Side-chain changes in a minibinder against peptidyl-tRNA hydrolase

The target, peptidyl-tRNA hydrolase: MALKLYIAVLDEMPDFMVPTLVAHAVLAAHLQFVQDADAESYKNWLEHSFRKVVVKVNQKEFDKIAQLKCYLGHESTVLDAKKSCAVVFPISQDTIPNVLKFAKMWKPMLN

The starting 67-residue minibinder: QNEYDKFVKDANDMLDKLFEKFRGIKGVSKEEAEKFVEEELKKSPKKFSKEQKKVIIIAAMIVFSNQ

Co-folded model of the target and the binder:
Amino acid sequence: MALKLYIAVLDEMPDFMVPTLVAHAVLAAHLQFVQDADAESYKNWLEHSFRKVVVKVNQKEFDKIAQLKCYLGHESTVLDAKKSCAVVFPISQDTIPNVLKFAKMWKPMLN
Amino acid sequence: QNEYDKFVKDANDMLDKLFEKFRGIKGVSKEEAEKFVEEELKKSPKKFSKEQKKVIIIAAMIVFSNQ
Repeated sequence: MALKLYIAVLDEMPDFMVPTLVAHAVLAAHLQFVQDADAESYKNWLEHSFRKVVVKVNQKEFDKIAQLKCYLGHESTVLDAKKSCAVVFPISQDTIPNVLKFAKMWKPMLN
Repeated sequence: QNEYDKFVKDANDMLDKLFEKFRGIKGVSKEEAEKFVEEELKKSPKKFSKEQKKVIIIAAMIVFSNQ
């Protein structure tokens, strides 16, 4: 089963800030994940699967996702710099928790 | 740590510029995103090491290649 990288953003985050928040979080997450004990799984995702999903979630969903193996990011100028982005370590669809499986996809380029 | 923080800031600045320059790019392949970023890194006045460039390229490929 292919691995996917889930990037969860609080639905309170203004849409125009999401690309910046995600890009910054992904850079930092990469630096963390390549040093992880399971960095081989991360590198396998990076080289072969490369599938990622950006989802918008409410605070309750975000709190559940934050308990997963992830990098937590924030934007210093929005939401009082609270953690607002979770980059989840690549996860198999066989083991994906429902909070990610059913999360609403963020689609910035609708026409 | 100071070097790490400086790189992260500089890399994030580069990613911000890439978003502004390539606004509206849809569905680019991993390879197309890589090529865009490599071209922009060549134009940058900031100097990144070879390993630092790889990190910026990877982050940009993840962000620019669509889901």

The site is largely hydrophobic. The binder's first and third helices lie against a target helix bearing Pro19, Ala23, His24, Val26, Leu27, His30 and Leu31, with target Trp45, Leu46, Phe50 and Lys52 alongside. All structures and binding effects here are computed, and only experiments could confirm them. Each variant is built from and compared with the parent sequence, the best design so far.

1. D16A+I62Y. Binder Asp16 hydrogen-bonds to target His24, while Ile62, in the third helix, rests against target Val26, Trp45, Leu46 and Phe50. The pair is computed to be strongly unfavorable. No reliable binding pose emerges; a lost hydrogen bond or crowding by tyrosine could be responsible.

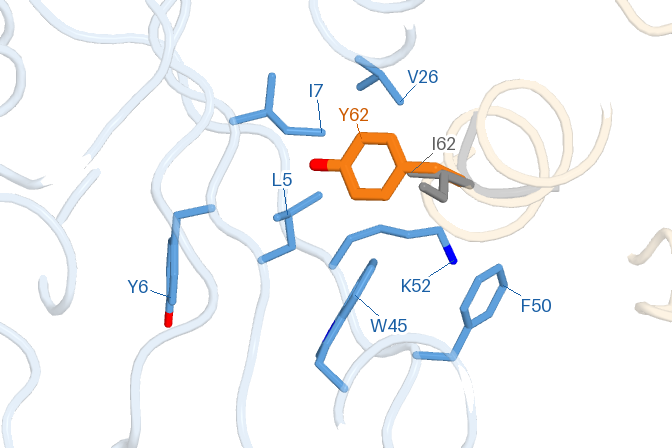
I62Y overlaid on the parent pose, with the old side chain gray, the new one orange and target residues, including Val26, Trp45 and Phe50, blue. Dashes in these pictures mark polar contacts in a single prediction; the discussion ignores those that don't recur across predictions.

2. L15Y+A59L. Binder Leu15, in the first helix, touches target Ala23, and Ala59, in the third, touches target Leu27. The computed effect is strongly unfavorable. The binder cannot be placed with confidence, perhaps because these helices sit too close to the target for larger side chains.

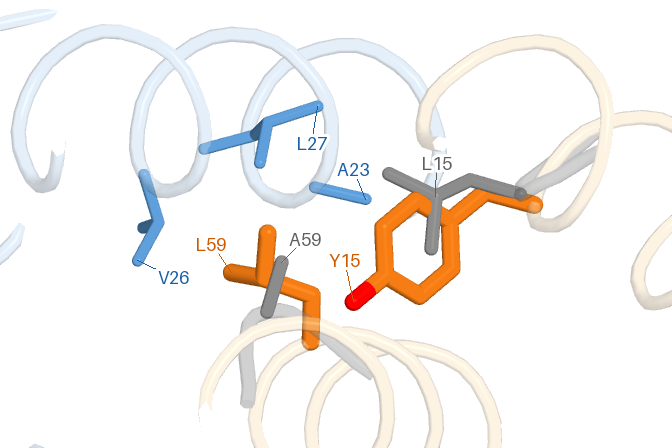
L15Y+A59L beside target Ala23, Val26 and Leu27.

3. F7M. Phe7, in the binder's first helix, only grazes target Leu31. Methionine is computed to be highly unfavorable, leaving no dependable pose. So slight a contact does not explain this, though the ring may support the binder's own fold.

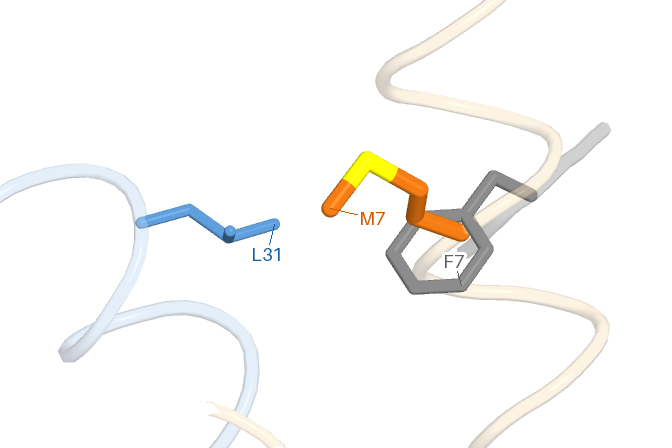
F7M beside target Leu31.

4. G24M+I62L. Binder Gly24 lies in a loop without lasting target contact, while Ile62 occupies the patch around target Val26 and Phe50. This variant is computed to be unfavorable. Met24 finds no stable partner. Leu62 gains target Leu5 and a backbone hydrogen bond to Lys52 but loses Leu46, and binder Val63 leaves Val26. Leucine's shape may fit less well, or the loop may need glycine's flexibility.

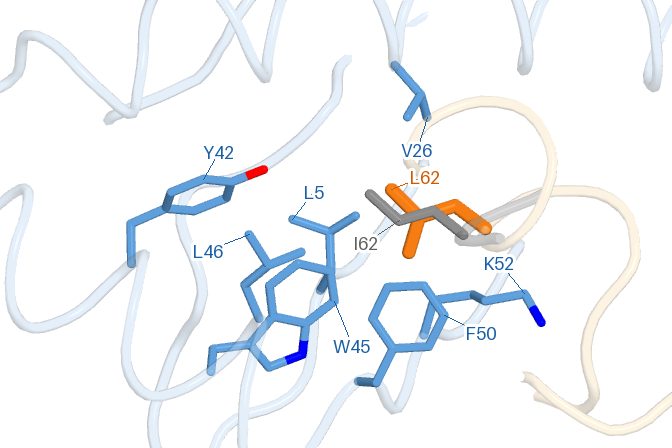
I62L among target Leu5, Val26, Trp45, Phe50 and Lys52.

5. Y4M+S65E. Binder Tyr4 leans on target Leu31, and Ser65, in the binder's tail, hydrogen-bonds to target Lys52. Together the mutations are computed to be strongly unfavorable. Glutamate could in principle pair with lysine, but no trustworthy pose results. Losing either the ring or serine's bonding geometry may be the cost.

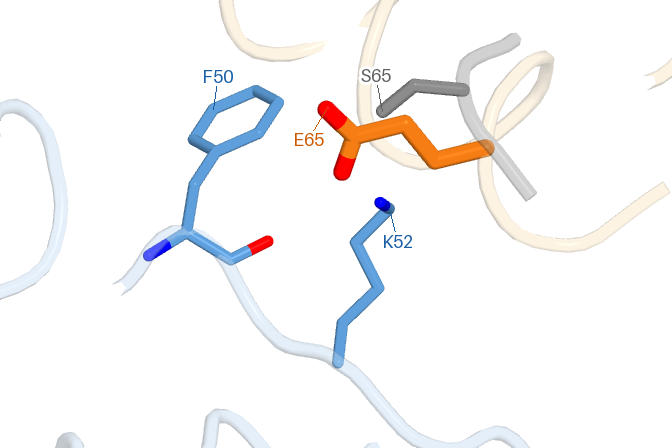
S65E overlaid on the parent pose near target Phe50 and Lys52.

6. E51K+I62V. In the binder's third helix, Glu51 has no persistent target contact, and Ile62 meets target Val26, Trp45, Leu46 and Phe50. The combination is computed to be favorable and becomes the parent sequence. Val62 keeps Val26 and Phe50, while Lys51 stays unengaged. Binder Phe19, Val55 and Val63 gain target Thr20, Leu27 and Pro19, respectively, as Ile58 loses His30 and Val63 loses Val26. The smaller valine may let the helices settle differently, although the charge reversal could also contribute.

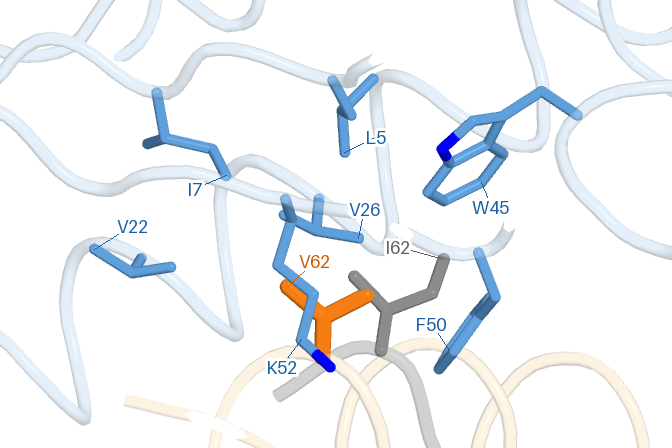
I62V among target Val22, Val26, Trp45 and Phe50.

7. A59Y+V62T. Binder Ala59 faces target Leu27, and Val62 contacts target Val26 and Phe50. The result is computed to be very unfavorable, with no convincing pose. Tyrosine may overfill alanine's space, or threonine may bury an unpaired hydroxyl in a hydrophobic patch.

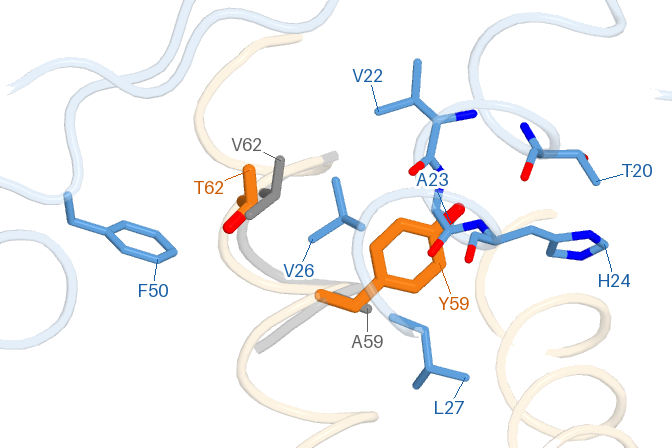
A59Y+V62T overlaid on the parent pose near target Ala23, Val26, Leu27 and Phe50.

8. Q67L. The binder's last residue, Gln67, brushes target Val54 and Trp106 in the parent sequence. Leucine here is computed to be unfavorable. It reaches target Pro108, but binder Ser65 loses its backbone hydrogen bond to target Lys52, suggesting that the new packing displaces the tail.

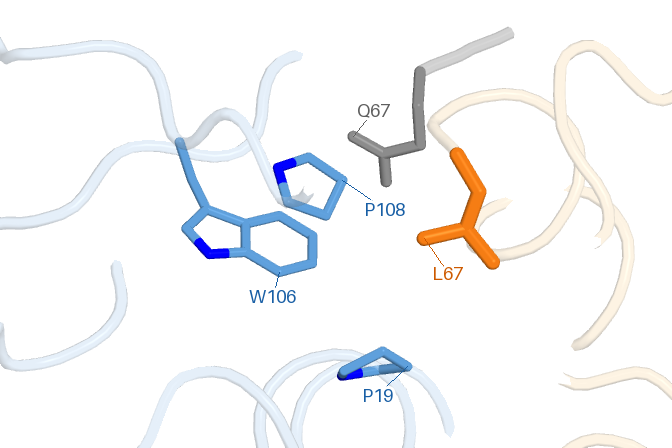
Q67L near target Pro19, Trp106 and Pro108, with the parent overlaid on the variant's pose.

9. F7W+L15F. Binder Phe7 now lies against target Leu31, and Leu15 against target Ala23 and Leu27. Enlarging both is computed to be strongly unfavorable. The pose becomes uncertain, possibly because the added bulk holds the first helix away from the target.

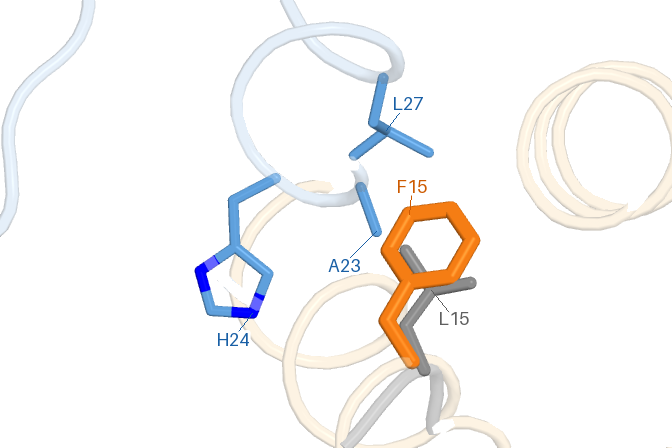
L15F overlaid on the parent pose near target Ala23, His24 and Leu27.

10. I58T. Ile58, in the binder's third helix, contacts target Leu46. This mutation is computed to be highly unfavorable. Threonine still touches Leu46, yet binder Phe19 loses target Thr20 and Ala23. A smaller, polar side chain here may alter how the neighboring helix sits.

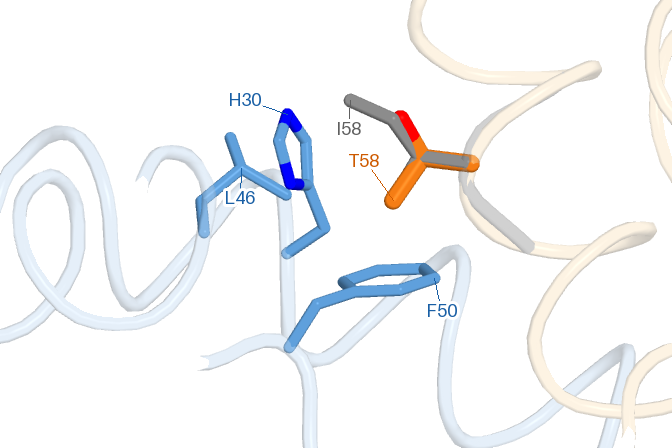
I58T beside target His30, Leu46 and Phe50.

11. K26Y+M61A. Lys26, in a binder loop, skims target Met109, Leu110 and Asn111, while binder Met61 touches target Phe50. The pair is computed to be favorable, and both mutations carry forward. Tyr26 settles against target Pro19 and Pro108, and Ala61 retains Phe50, though binder Phe19 loses Thr20. Aromatic rings pack well against proline, a plausible source of the gain, but trimming Met61 may matter too.

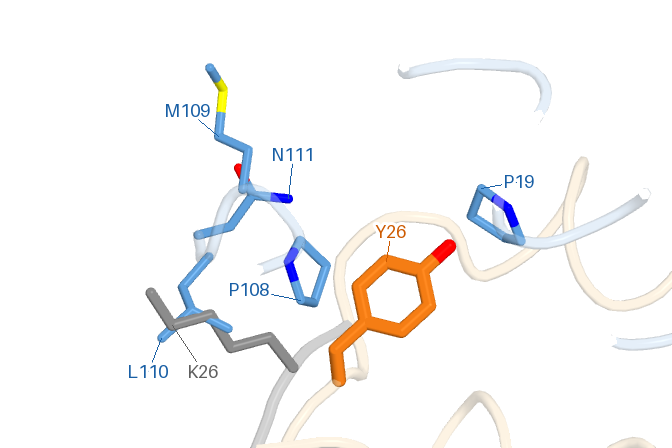
K26Y near target Pro19, Pro108 and Met109.

12. L15S+N66D. Binder Leu15 covers target Ala23 and Leu27, and Asn66 lightly touches target Lys52. The computed outcome is strongly unfavorable, and no reliable pose is found. Serine probably gives up hydrophobic packing, though the effect of aspartate cannot be separated out.

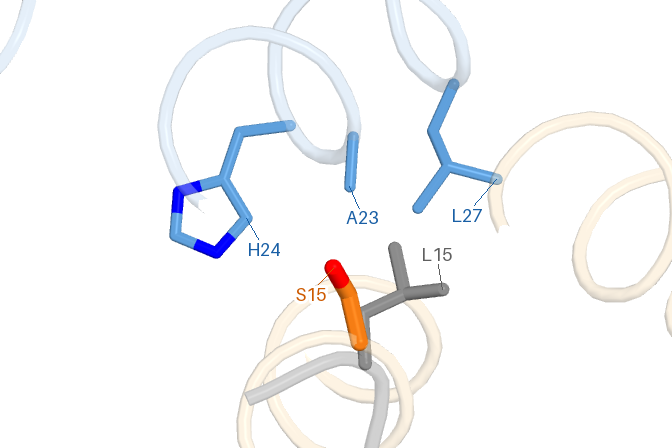
L15S beside target Ala23, His24 and Leu27.

13. N12S+L15T. Binder Asn12 rests on target His24, a helical turn from where Leu15 meets target Ala23 and Leu27. This pair is computed to be very unfavorable. Ser12 adds a hydrogen bond to His24 and binder Phe19 regains Thr20, but Thr15 only grazes Ala23 and His24. The new contacts apparently cannot replace leucine's packing.

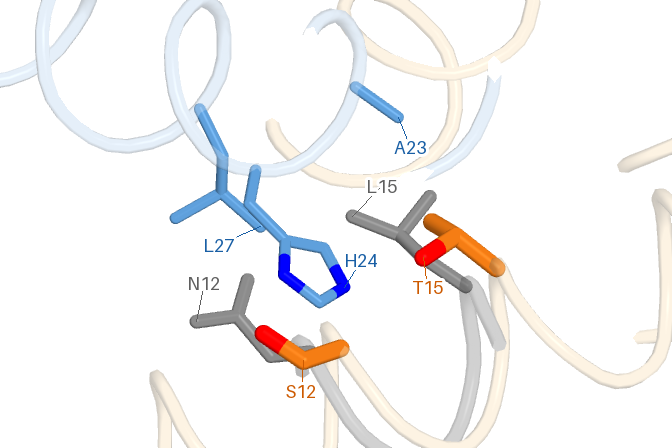
N12S+L15T beside target Ala23, His24 and Leu27.

14. K30R. From the binder's second helix, Lys30 hydrogen-bonds to the backbone of target Leu46 and lies against Phe50. Arginine is computed to be favorable and joins the parent sequence. It keeps both interactions, and binder Phe19 recovers target Thr20. Its flat guanidinium group may suit the backbone carbonyl and nearby ring better.

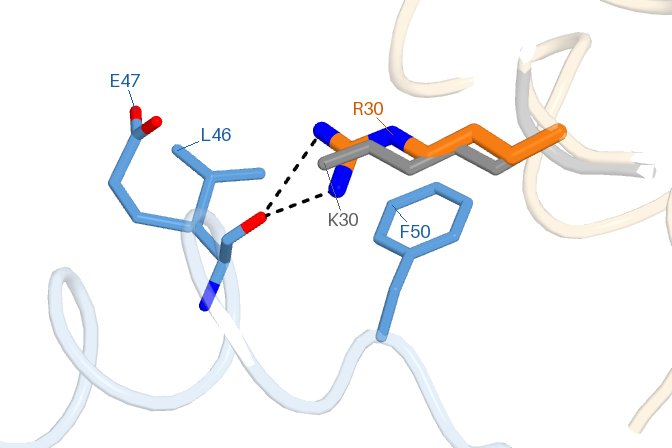
K30R beside target Leu46, Glu47 and Phe50.

15. I58Y. Binder Ile58 sits against target Leu46. Tyrosine is computed to be unfavorable. It adds contacts with target Val26, His30, Trp45 and Phe50 and hydrogen-bonds to Tyr42, but binder Ala11 and Leu15 lose Leu27, and Phe19 loses Thr20. As with threonine, the cost seems to fall on the first helix.

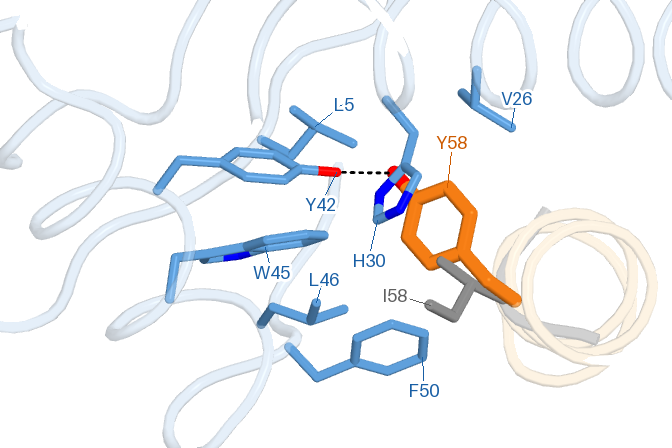
I58Y among target Val26, His30, Tyr42, Trp45, Leu46 and Phe50.

16. Y26Q. Binder Tyr26 touches target Pro19 and Pro108. The mutation is computed to be roughly neutral, and the parent sequence keeps tyrosine. Gln26 hydrogen-bonds to the backbone of target Met109; binder Ala59 gains Ala23, while Ala11 loses Leu27 and Val55 loses Leu31. A polar bond can apparently stand in for ring packing here.

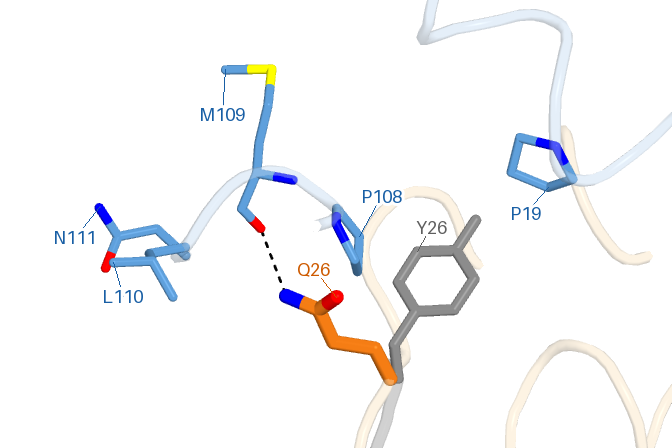
Y26Q near target Pro19, Pro108 and Met109.

The best design carries K26Y+K30R+E51K+M61A+I62V. It is computed to be far more favorable than the start and has a confidently predicted interface.

Its sequence: QNEYDKFVKDANDMLDKLFEKFRGIYGVSREEAEKFVEEELKKSPKKFSKKQKKVIIIAAAVVFSNQ

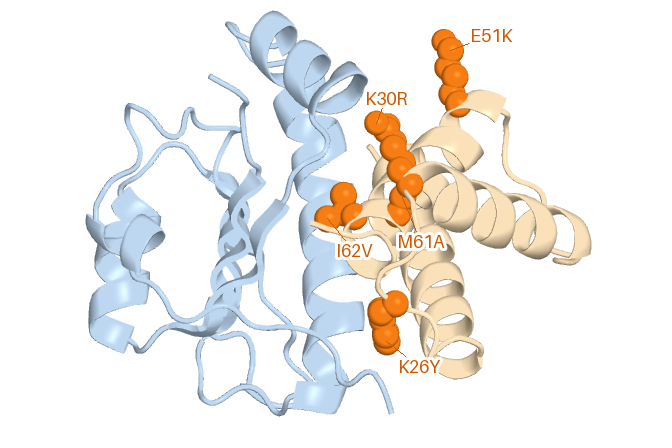
The final complex, with the target pale blue, the binder pale orange and the mutated side chains as orange spheres.

The predictions favor a closely fitted hydrophobic face along the target helix from Pro19 to Leu31. Binder Tyr4, Phe7, Leu15 and Phe19 supply one side, and Val55, Ala59, Val62 and Val63 the other. Single mutations support phenylalanine over methionine at 7, isoleucine over threonine or tyrosine at 58, and arginine over lysine at 30, beside target Leu46 and Phe50. Paired mutations suggest, less firmly, leucine at 15, alanine at 59 and 61, and valine at 62. Position 26 accepts either tyrosine or glutamine.

The favored model also keeps hydrogen bonds from binder Asp16 to target His24 and from the tail to target Lys52. The predictions argue against bulky rings or small polar side chains at binder positions 15, 58 and 62, against enlarging Ala59, and against new contacts that come at the expense of the first helix's packing or the tail's hydrogen bonds.